Interviewer: How does an antibody grip a helical surface crowded with lysines and arginines, charged at their tips but greasy along their stems? That is the problem at this site on a bacterial DNA binding HTH domain-containing protein.

The target: MVRELRGVIRAMARSSDRPREERRPSLREIAGRAAAEAERQAIRLALQATRGNKSEAARLLRVDYKTLHVKIKQFGISAEQFRQS

The starting antibody Fv: VH: QVQLVQSGAEVKKPGASVKVSCKASGYTLTDYNINWVRQAPRQGLEWMGMINPETGDTRYAQKFKDRVTMTRDTSTSTVYMELSSLRSEDTAVYYCARYWYDSVTGDLYAYWGQGTLVTVSS VL: DIVMTQTPLSLSVTPGQPASISCRSSESSDNIDNLFLVYWYLHKPGQPPQLLIYLESNRASGVPDRFSGSGSGTDFTLKISRVEAEDVGVYYCMQDSEDPNTFGGGTKVEIK

Predicted structure:
Amino acid sequence: MVRELRGVIRAMARSSDRPREERRPSLREIAGRAAAEAERQAIRLALQATRGNKSEAARLLRVDYKTLHVKIKQFGISAEQFRQS
Amino acid sequence: QVQLVQSGAEVKKPGASVKVSCKASGYTLTDYNINWVRQAPRQGLEWMGMINPETGDTRYAQKFKDRVTMTRDTSTSTVYMELSSLRSEDTAVYYCARYWYDSVTGDLYAYWGQGTLVTVSS
Amino acid sequence: DIVMTQTPLSLSVTPGQPASISCRSSESSDNIDNLFLVYWYLHKPGQPPQLLIYLESNRASGVPDRFSGSGSGTDFTLKISRVEAEDVGVYYCMQDSEDPNTFGGGTKVEIK
């Protein structure tokens, strides 16, 4: 757990998205990034398992369809790409 | 905090192109989709399209599909919207925006850039 | 594209009285339970659009509880239980069920 957190801290500190050269992100930024990565990965896996069926992916993730729809849109995930694979 | 800062106002002639920038800070650009919406005096609000900054994938409204290009530069945390073959009807304030749904609280937040006025006049 | 038709085009309201704005989609969207994903925005000149209601009936963060949204099928309604001076502006519905996202034509709300 501590090693994984240290790795996340260093990866975020090396991001080129930080023009002010802050070497360490805040705790809130670390938590936000981790949550976004986990949600994106979970949604992708659910869409892969359901071949892009958002209804079934929502059931798999135990989340209502409207919430999944909003998350897919905010992350820019294409459910259609999973239908073709 | 989360901020989207857009490039400044532009004045263009018909037939020209405009490229509006939107720089993200306070979060990692590639984690969230960016939408572009414009507000025109006669046409109200119009969704123009969106970009996934991680992949570069875009989706455009049919009205703009032949004239709009959205790009990103992850090294500068910036997305761009370029509109070509400008007409007087394209005079509008152009906004970039992203949404964040907080799964813990159930709240939806909308983060908007400050807007970029593009004026198209002969 | 899905056309979102708003009525009325304008609305003049006595302060403290209710207001109701309707939005109708040209088509049923998405096959999932016939749910149609509608957002409501308030636009005031010189400001970015303000999100009021998302997903038909949920208030966005910081939006007063005098605003409520409802709907079913192709018919959606925004209600303001007691209109205040700060509520003046142009209200837009937007559908987010099918690409492209499309806005209604707007409803201008003013105080008489």
């Amino acid at each position: 757990m501590v090693r994984e957190l240290r790795g996340v801290i260093r990866a975020m500190a090396r991001s080129s998205d930080r023009p002010r050269e802050e070497r360490r992100p805040s705790l809130r930024e670390i938590a936000g990034r981790a949550a976004a990565e986990a949600e994106r990965q979970a949604i992708r896996l659910a869409l892969q398992a359901t071949r892009g069926n958002k209804s079934e992916a929502a059931r798999l993730l135990r989340v209502d369809y409207k919430t999944l729809h909003v998350k897919i849109k905010q992350f820019g995930i294409s459910a259609e790409q999973f239908r073709q694979s | 905090q989360v901020q989207l800062v857009q490039s400044g106002a532009e004045v263009k002639k018909p037939g020209a192109s405009v490229k509006v920038s939107c720089k993200a800070s306070g979060y990692t650009l590639t984690d969230y989709n960016i939408n572009w919406v414009r507000q025109a005096p006669r046409q109200g609000l119009e969704w123009m399209g969106m970009i996934n900054p991680e992949t570069g994938d875009t989706r455009y409204a049919q009205k703009f599909k032949d004239r709009v290009t959205m790009t990103r530069d992850t090294s500068t945390s910036t997305v761009y919207m370029e509109l070509s073959s400008l007409r007087s009807e394209d005079t509008a304030v152009y906004y970039c925006a992203r949404y964040w749904y907080d799964s813990v609280t159930g709240d939806l937040y909308a983060y908007w850039g400050q807007g970029t006025l593009v004026t198209v006049s002969s | 594209d899905i056309v979102m038709t708003q009525t009325p085009l304008s609305l003049s309201v006595t302060p403290g009285q209710p207001a109701s704005i309707s939005c109708r989609s040209s088509e049923s969207s998405d096959n999932i339970d016939n749910l149609f994903l509608v957002y409501w925005y308030l636009h005031k000149p010189g400001q970015p659009p303000q999100l009021l209601i998302y997903l038909e009936s949920n208030r966005a963060s910081g939006v007063p509880d005098r605003f409520s949204g409802s709907g079913s099928g192709t018919d959606f309604t925004l209600k303001i239980s007691r209109v205040e001076a700060e509520d003046v502006g142009v209200y837009y519905c937007m559908q987010d069920s099918e690409d492209p996202n499309t806005f209604g034509g707007g409803t201008k709300v003013e105080i008489k």

Designer: Every structure and binding effect here is computed, not measured. Residues are numbered sequentially along each chain.

Interviewer: What does heavy-chain Gly26→Asn/Leu108→Arg do?

Designer: It scores below the starting design, our baseline. Gly26 in CDR-H1 grazes target Glu29, and Leu108 in CDR-H3 grazes target Val70. The variant cannot be placed reliably, and neither mutation can be singled out.

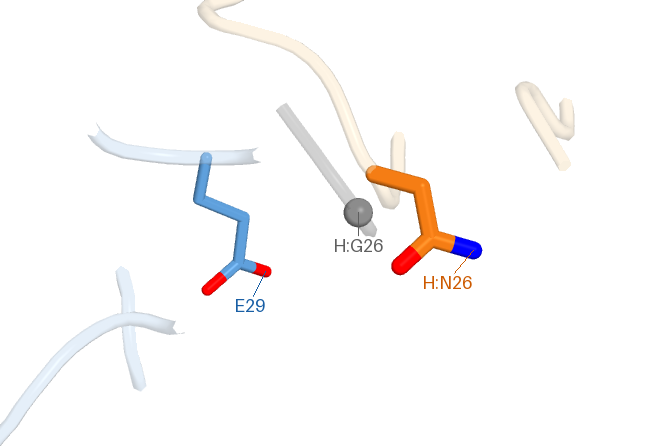
Heavy-chain Gly26→Asn overlaid on the baseline pose, with the old residue gray, the new orange and target Glu29 blue. The close-ups each come from a single predicted structure, whose polar contacts are dashed; the text counts only contacts that most of the models share.

Interviewer: And light-chain Leu55→Arg/Asp99→Gly?

Designer: Computed binding goes down. Leu55 in CDR-L2 rests against target Lys66 and Val70, while Asp99 in CDR-L3 pairs with target Lys73. The new arrangement is uncertain, but making the binder more positive beside lysines is plausibly unfavorable.

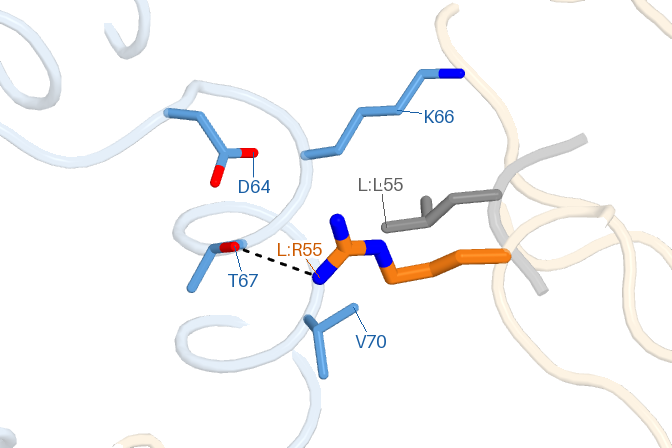
Light-chain Leu55→Arg with target Asp64, Lys66, Thr67 and Val70.

Interviewer: What about heavy-chain Leu29→Lys?

Designer: It is expected to reduce affinity. This CDR-H1 leucine only brushes target Asp17, and no dependable pose emerges with lysine, so contacts don't explain the loss.

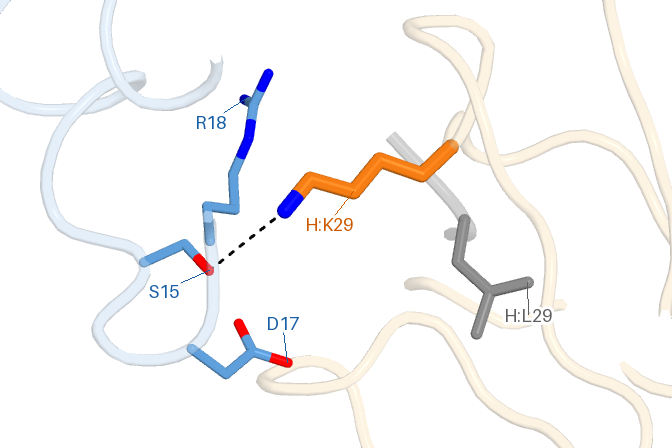
Heavy-chain Leu29→Lys with target Ser15, Asp17 and Arg18.

Interviewer: In that same loop, heavy-chain Gly26→Lys/Thr28→Leu?

Designer: The pair is predicted to destabilize the complex. Gly26 lies near target Glu29, and Thr28 leans on target Arg33. A bulkier leucine might spoil that fit, but the variant's contacts are unresolved.

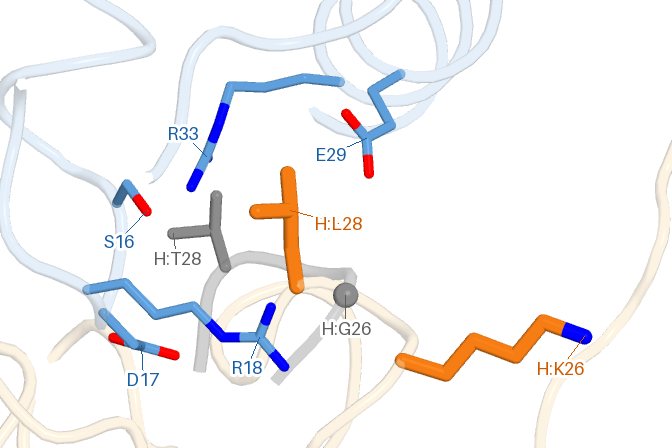
Heavy-chain Gly26→Lys/Thr28→Leu with target residues including Asp17, Glu29 and Arg33.

Interviewer: How does light-chain Leu55→Asp fare?

Designer: It scores below the baseline, with no trustworthy pose. An acid might seem suited to target Lys66, but leucine offers nonpolar surface to that residue and target Val70. With both charged replacements losing, I infer that this packing matters.

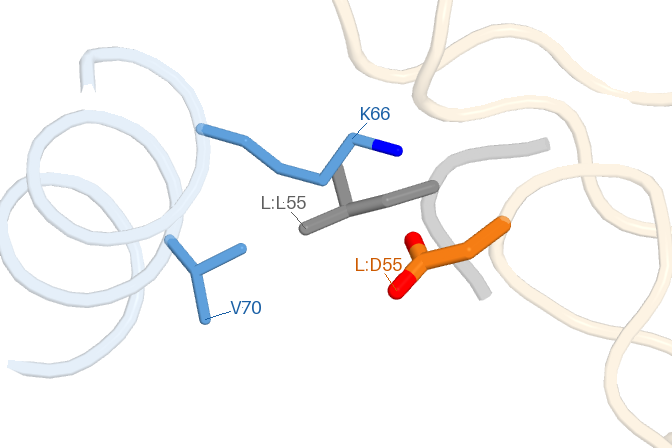
Light-chain Leu55→Asp with target Lys66 and Val70.

Interviewer: And heavy-chain Asn33→His?

Designer: Computed binding goes down. Asn33 in CDR-H1 hydrogen-bonds to the target backbone at Lys73 and Gln74 and nestles against Gln74 and Gly76. A ring may be too large there, though its placement is uncertain.

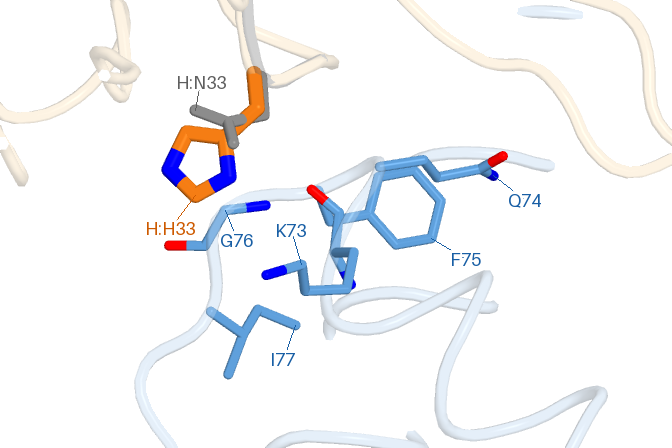
Heavy-chain Asn33→His overlaid on the baseline pose, with target Lys73 through Ile77.

Interviewer: What of heavy-chain Glu54→Tyr/light-chain Asp30→Leu?

Designer: Predicted affinity is about unchanged, so the baseline stays. In CDR-H2, position 54 trades a salt bridge with target Arg44 for packing against target Arg40. Light-chain position 30 has no lasting contact either way. Elsewhere, heavy-chain Asn33 and light-chain Leu37 lose some contacts.

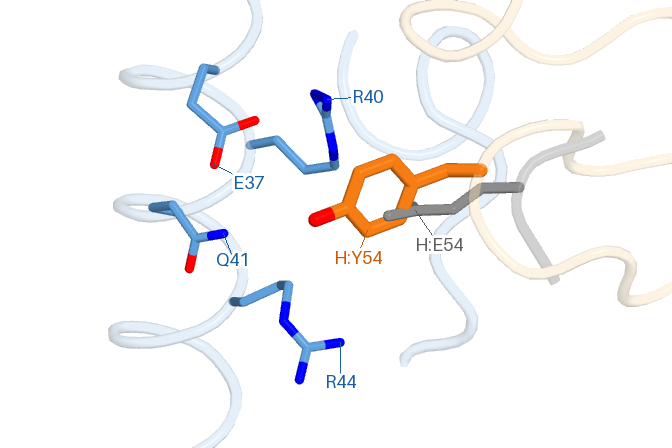
Heavy-chain Glu54→Tyr with target Glu37, Arg40, Gln41 and Arg44.

Interviewer: And heavy-chain Leu29→Pro?

Designer: That is expected to reduce affinity, and it yields no reliable pose. Since lysine also loses here, and leucine hardly reaches the target, leucine may support the loop's shape.

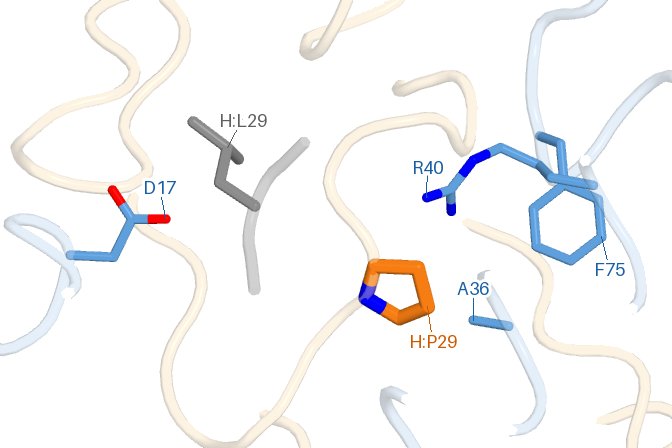
Heavy-chain Leu29→Pro overlaid on the baseline pose, with target Asp17, Ala36, Arg40 and Phe75.

Interviewer: What about heavy-chain Asn33→Ala?

Designer: Computed binding goes up sharply, and this becomes the baseline. Alanine gives up asparagine's packing and its hydrogen bond to target Lys73, but keeps the backbone-to-backbone bond with target Gln74. Heavy-chain Met50 now meets target Gly76. A small side chain probably lets the surfaces settle together, which also fits the histidine result.

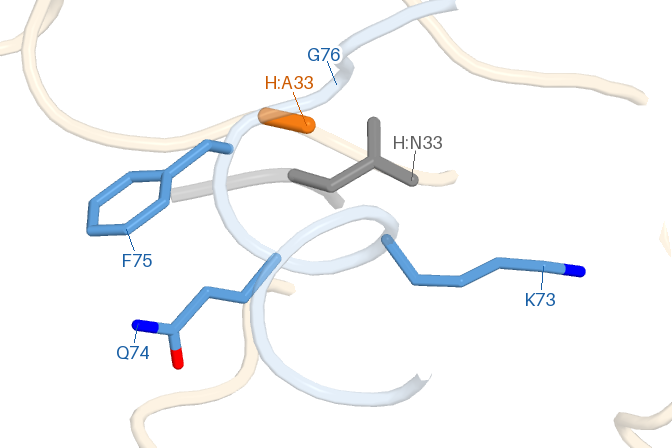
Heavy-chain Asn33→Ala with target Lys73 through Gly76.

Interviewer: In CDR-H3, heavy-chain Tyr101→Phe?

Designer: It scores about level with the baseline and isn't kept. Either ring lies against target Thr67, Val70 and Lys71, while the residue's backbone bonds to target Lys71 and Gln74. The hydroxyl appears dispensable.

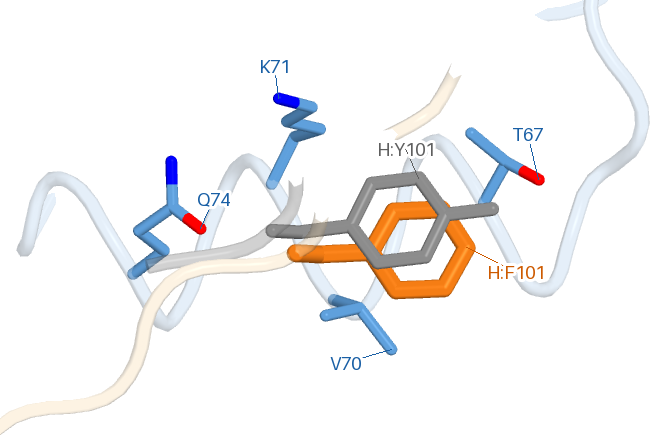
Heavy-chain Tyr101→Phe with target Thr67, Val70, Lys71 and Gln74.

Interviewer: And heavy-chain Tyr101→Asp/light-chain Tyr39→Ala?

Designer: This is predicted to destabilize the complex severely. Asp101 merely skims target Gln74, and Ala39 loses a faint contact with target Val70. The binder shifts, separating heavy-chain Ser103 from target Lys71 and light-chain Glu56 from target Lys66. Losing the ring at 101 is a likely cause, though not isolated.

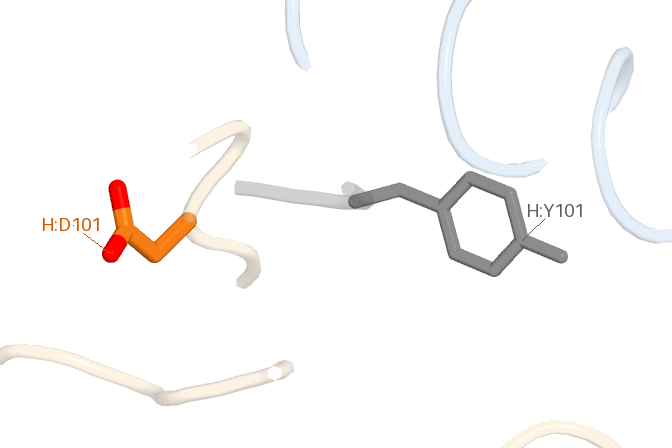
Heavy-chain Tyr101→Asp, with the old binder overlaid on the new pose.

Interviewer: What does heavy-chain Trp100→Tyr/light-chain Leu37→Phe do?

Designer: It is expected to enhance affinity, and both mutations carry forward. Phe37 in CDR-L1 keeps leucine's contacts with target Lys66 and His69 and also reaches Tyr65. Heavy-chain position 100 still just grazes target Gln74. The broader ring may help, but the credit can't be divided. Meanwhile, heavy-chain Ser103 loses its bond to target Glu39, and light-chain Leu35 leaves target Lys66.

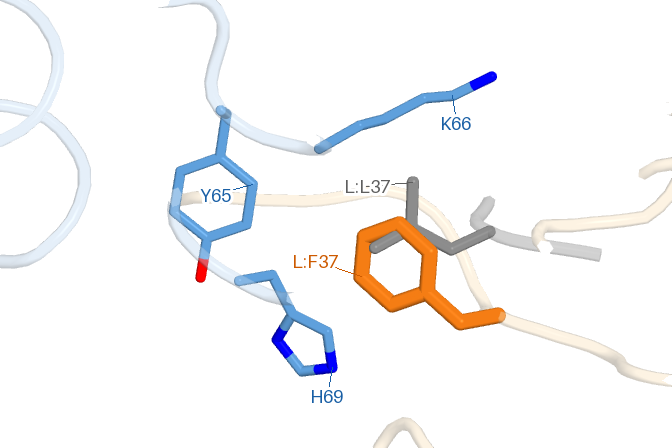
Light-chain Leu37→Phe with target Tyr65, Lys66 and His69.

Interviewer: How about heavy-chain Tyr32→Met/Glu54→Gln?

Designer: The variant scores below the baseline. Met32 retains packing with target Gln74 and Phe75. Gln54 replaces salt bridges to target Arg40 and Arg44 with hydrogen bonds to Glu37 and Arg40. Heavy-chain Tyr27 gains packing while Asp31 loses some. Lost charge might matter, but the earlier Tyr54 variant tolerates that, so the missing ring at 32 is also suspect.

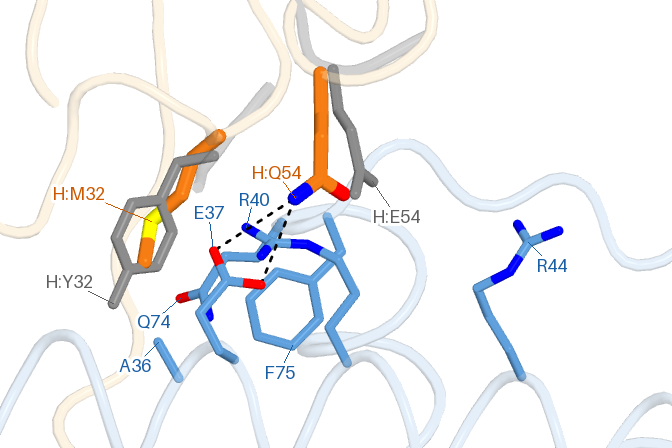
Heavy-chain Tyr32→Met/Glu54→Gln with target residues including Arg40, Arg44, Gln74 and Phe75.

Interviewer: And heavy-chain Tyr99→Phe?

Designer: Computed binding holds roughly steady, and the baseline stands. Both rings make only glancing contact with target Gln74, suggesting that this CDR-H3 hydroxyl contributes little.

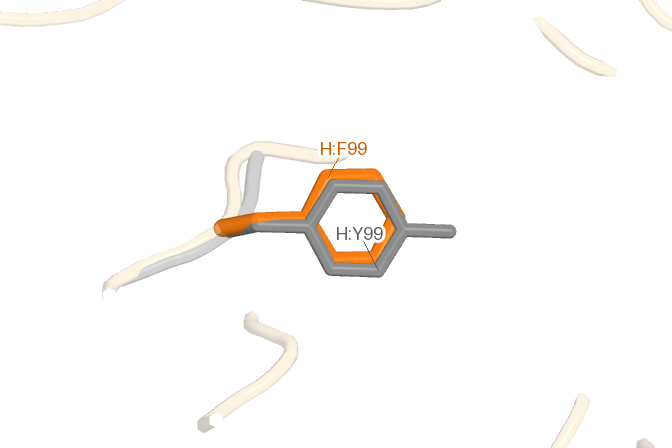
Heavy-chain Tyr99→Phe, with no target residue close enough to draw.

Interviewer: What about heavy-chain Ala33→Trp/light-chain Leu35→Asp?

Designer: It scores far below the baseline, and no credible pose emerges. Ala33 bonds to the backbone of target Gln74, whereas Leu35 has no persistent contact in this baseline. Crowding by tryptophan would fit the other results at 33, although the aspartate may contribute.

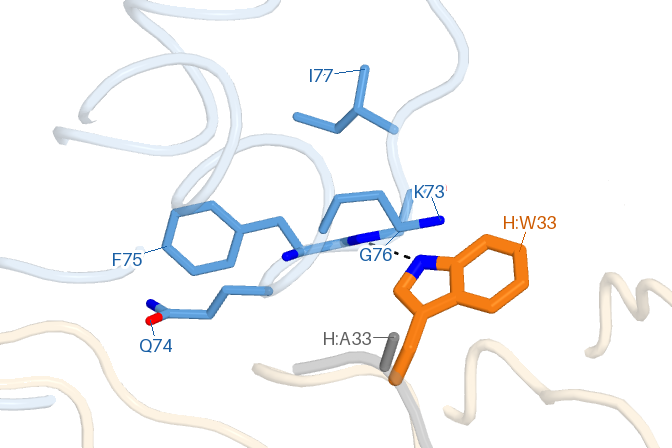
Heavy-chain Ala33→Trp with target Lys73 through Ile77.

Interviewer: In CDR-L3, light-chain Ser97→Gln/Pro100→Ser?

Designer: The pair is predicted to stabilize the complex and joins the baseline. Ser97 only brushes target His69, and Pro100 has no stable partner, but both replacements hydrogen-bond through their backbones to target Lys73. That suggests a change in loop shape. Heavy-chain Asp57 also gains a bond to target Gln81, though light-chain Glu98 nears the like-charged target Glu80.

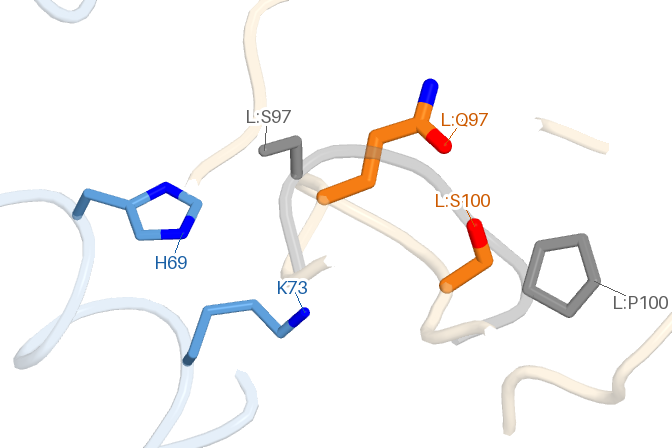
Light-chain Ser97→Gln/Pro100→Ser with target His69 and Lys73.

Interviewer: And heavy-chain Leu29→Asn/light-chain Glu98→Asp?

Designer: Computed binding goes down. The shorter Asp98 gains a backbone bond to target Lys73 but loses salt bridges to target Lys54 and Arg83, while staying near Glu80. Position 29 goes from no steady contact to skimming target Gly32 and Ala36. The binder shifts, and heavy-chain Thr28 and Asp31 release target Arg33. Either mutation could be responsible.

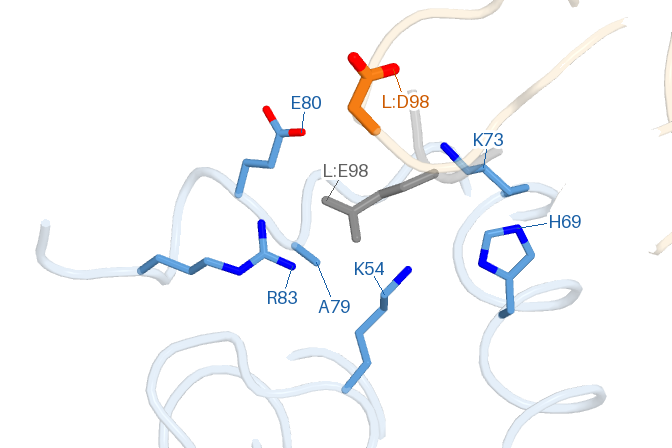
Light-chain Glu98→Asp with target residues including Lys54, Lys73, Glu80 and Arg83.

Interviewer: Which design ranks highest overall?

Designer: The one combining heavy-chain Asn33→Ala/Trp100→Tyr with light-chain Leu37→Phe/Ser97→Gln/Pro100→Ser. It scores far above the start, with a confidently predicted interface.

Its sequence: VH: QVQLVQSGAEVKKPGASVKVSCKASGYTLTDYAINWVRQAPRQGLEWMGMINPETGDTRYAQKFKDRVTMTRDTSTSTVYMELSSLRSEDTAVYYCARYYYDSVTGDLYAYWGQGTLVTVSS VL: DIVMTQTPLSLSVTPGQPASISCRSSESSDNIDNLFFVYWYLHKPGQPPQLLIYLESNRASGVPDRFSGSGSGTDFTLKISRVEAEDVGVYYCMQDQEDSNTFGGGTKVEIK

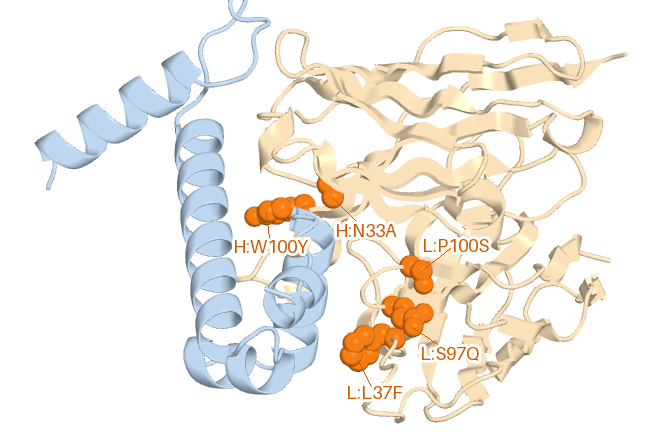
The final complex, with the target pale blue, the binder pale orange and side chains differing from the start as orange spheres.

Interviewer: So what does this target want from a binder?

Designer: The predictions favor a small side chain at heavy-chain position 33, beside the backbone of target Gln74. They favor rings at heavy-chain 32 and 101 and light-chain 37, plus leucine at light-chain 55, covering the target helix from Tyr65 to Phe75.

Acids meet the surrounding positive charges: heavy-chain Asp31 and Glu54 face target Arg33, Arg40 and Arg44, while light-chain Glu56 meets target Lys66, and light-chain Glu98 reaches target Lys54 and Arg83. Light-chain Asp96 and the CDR-L3 backbone hold target Lys73.

The predictions argue against bulk at heavy-chain 33, charge at light-chain 55 and replacing heavy-chain Leu29. Less certainly, because those mutations come paired, they discourage shortening light-chain Glu98 or removing the rings at heavy-chain 32 and 101.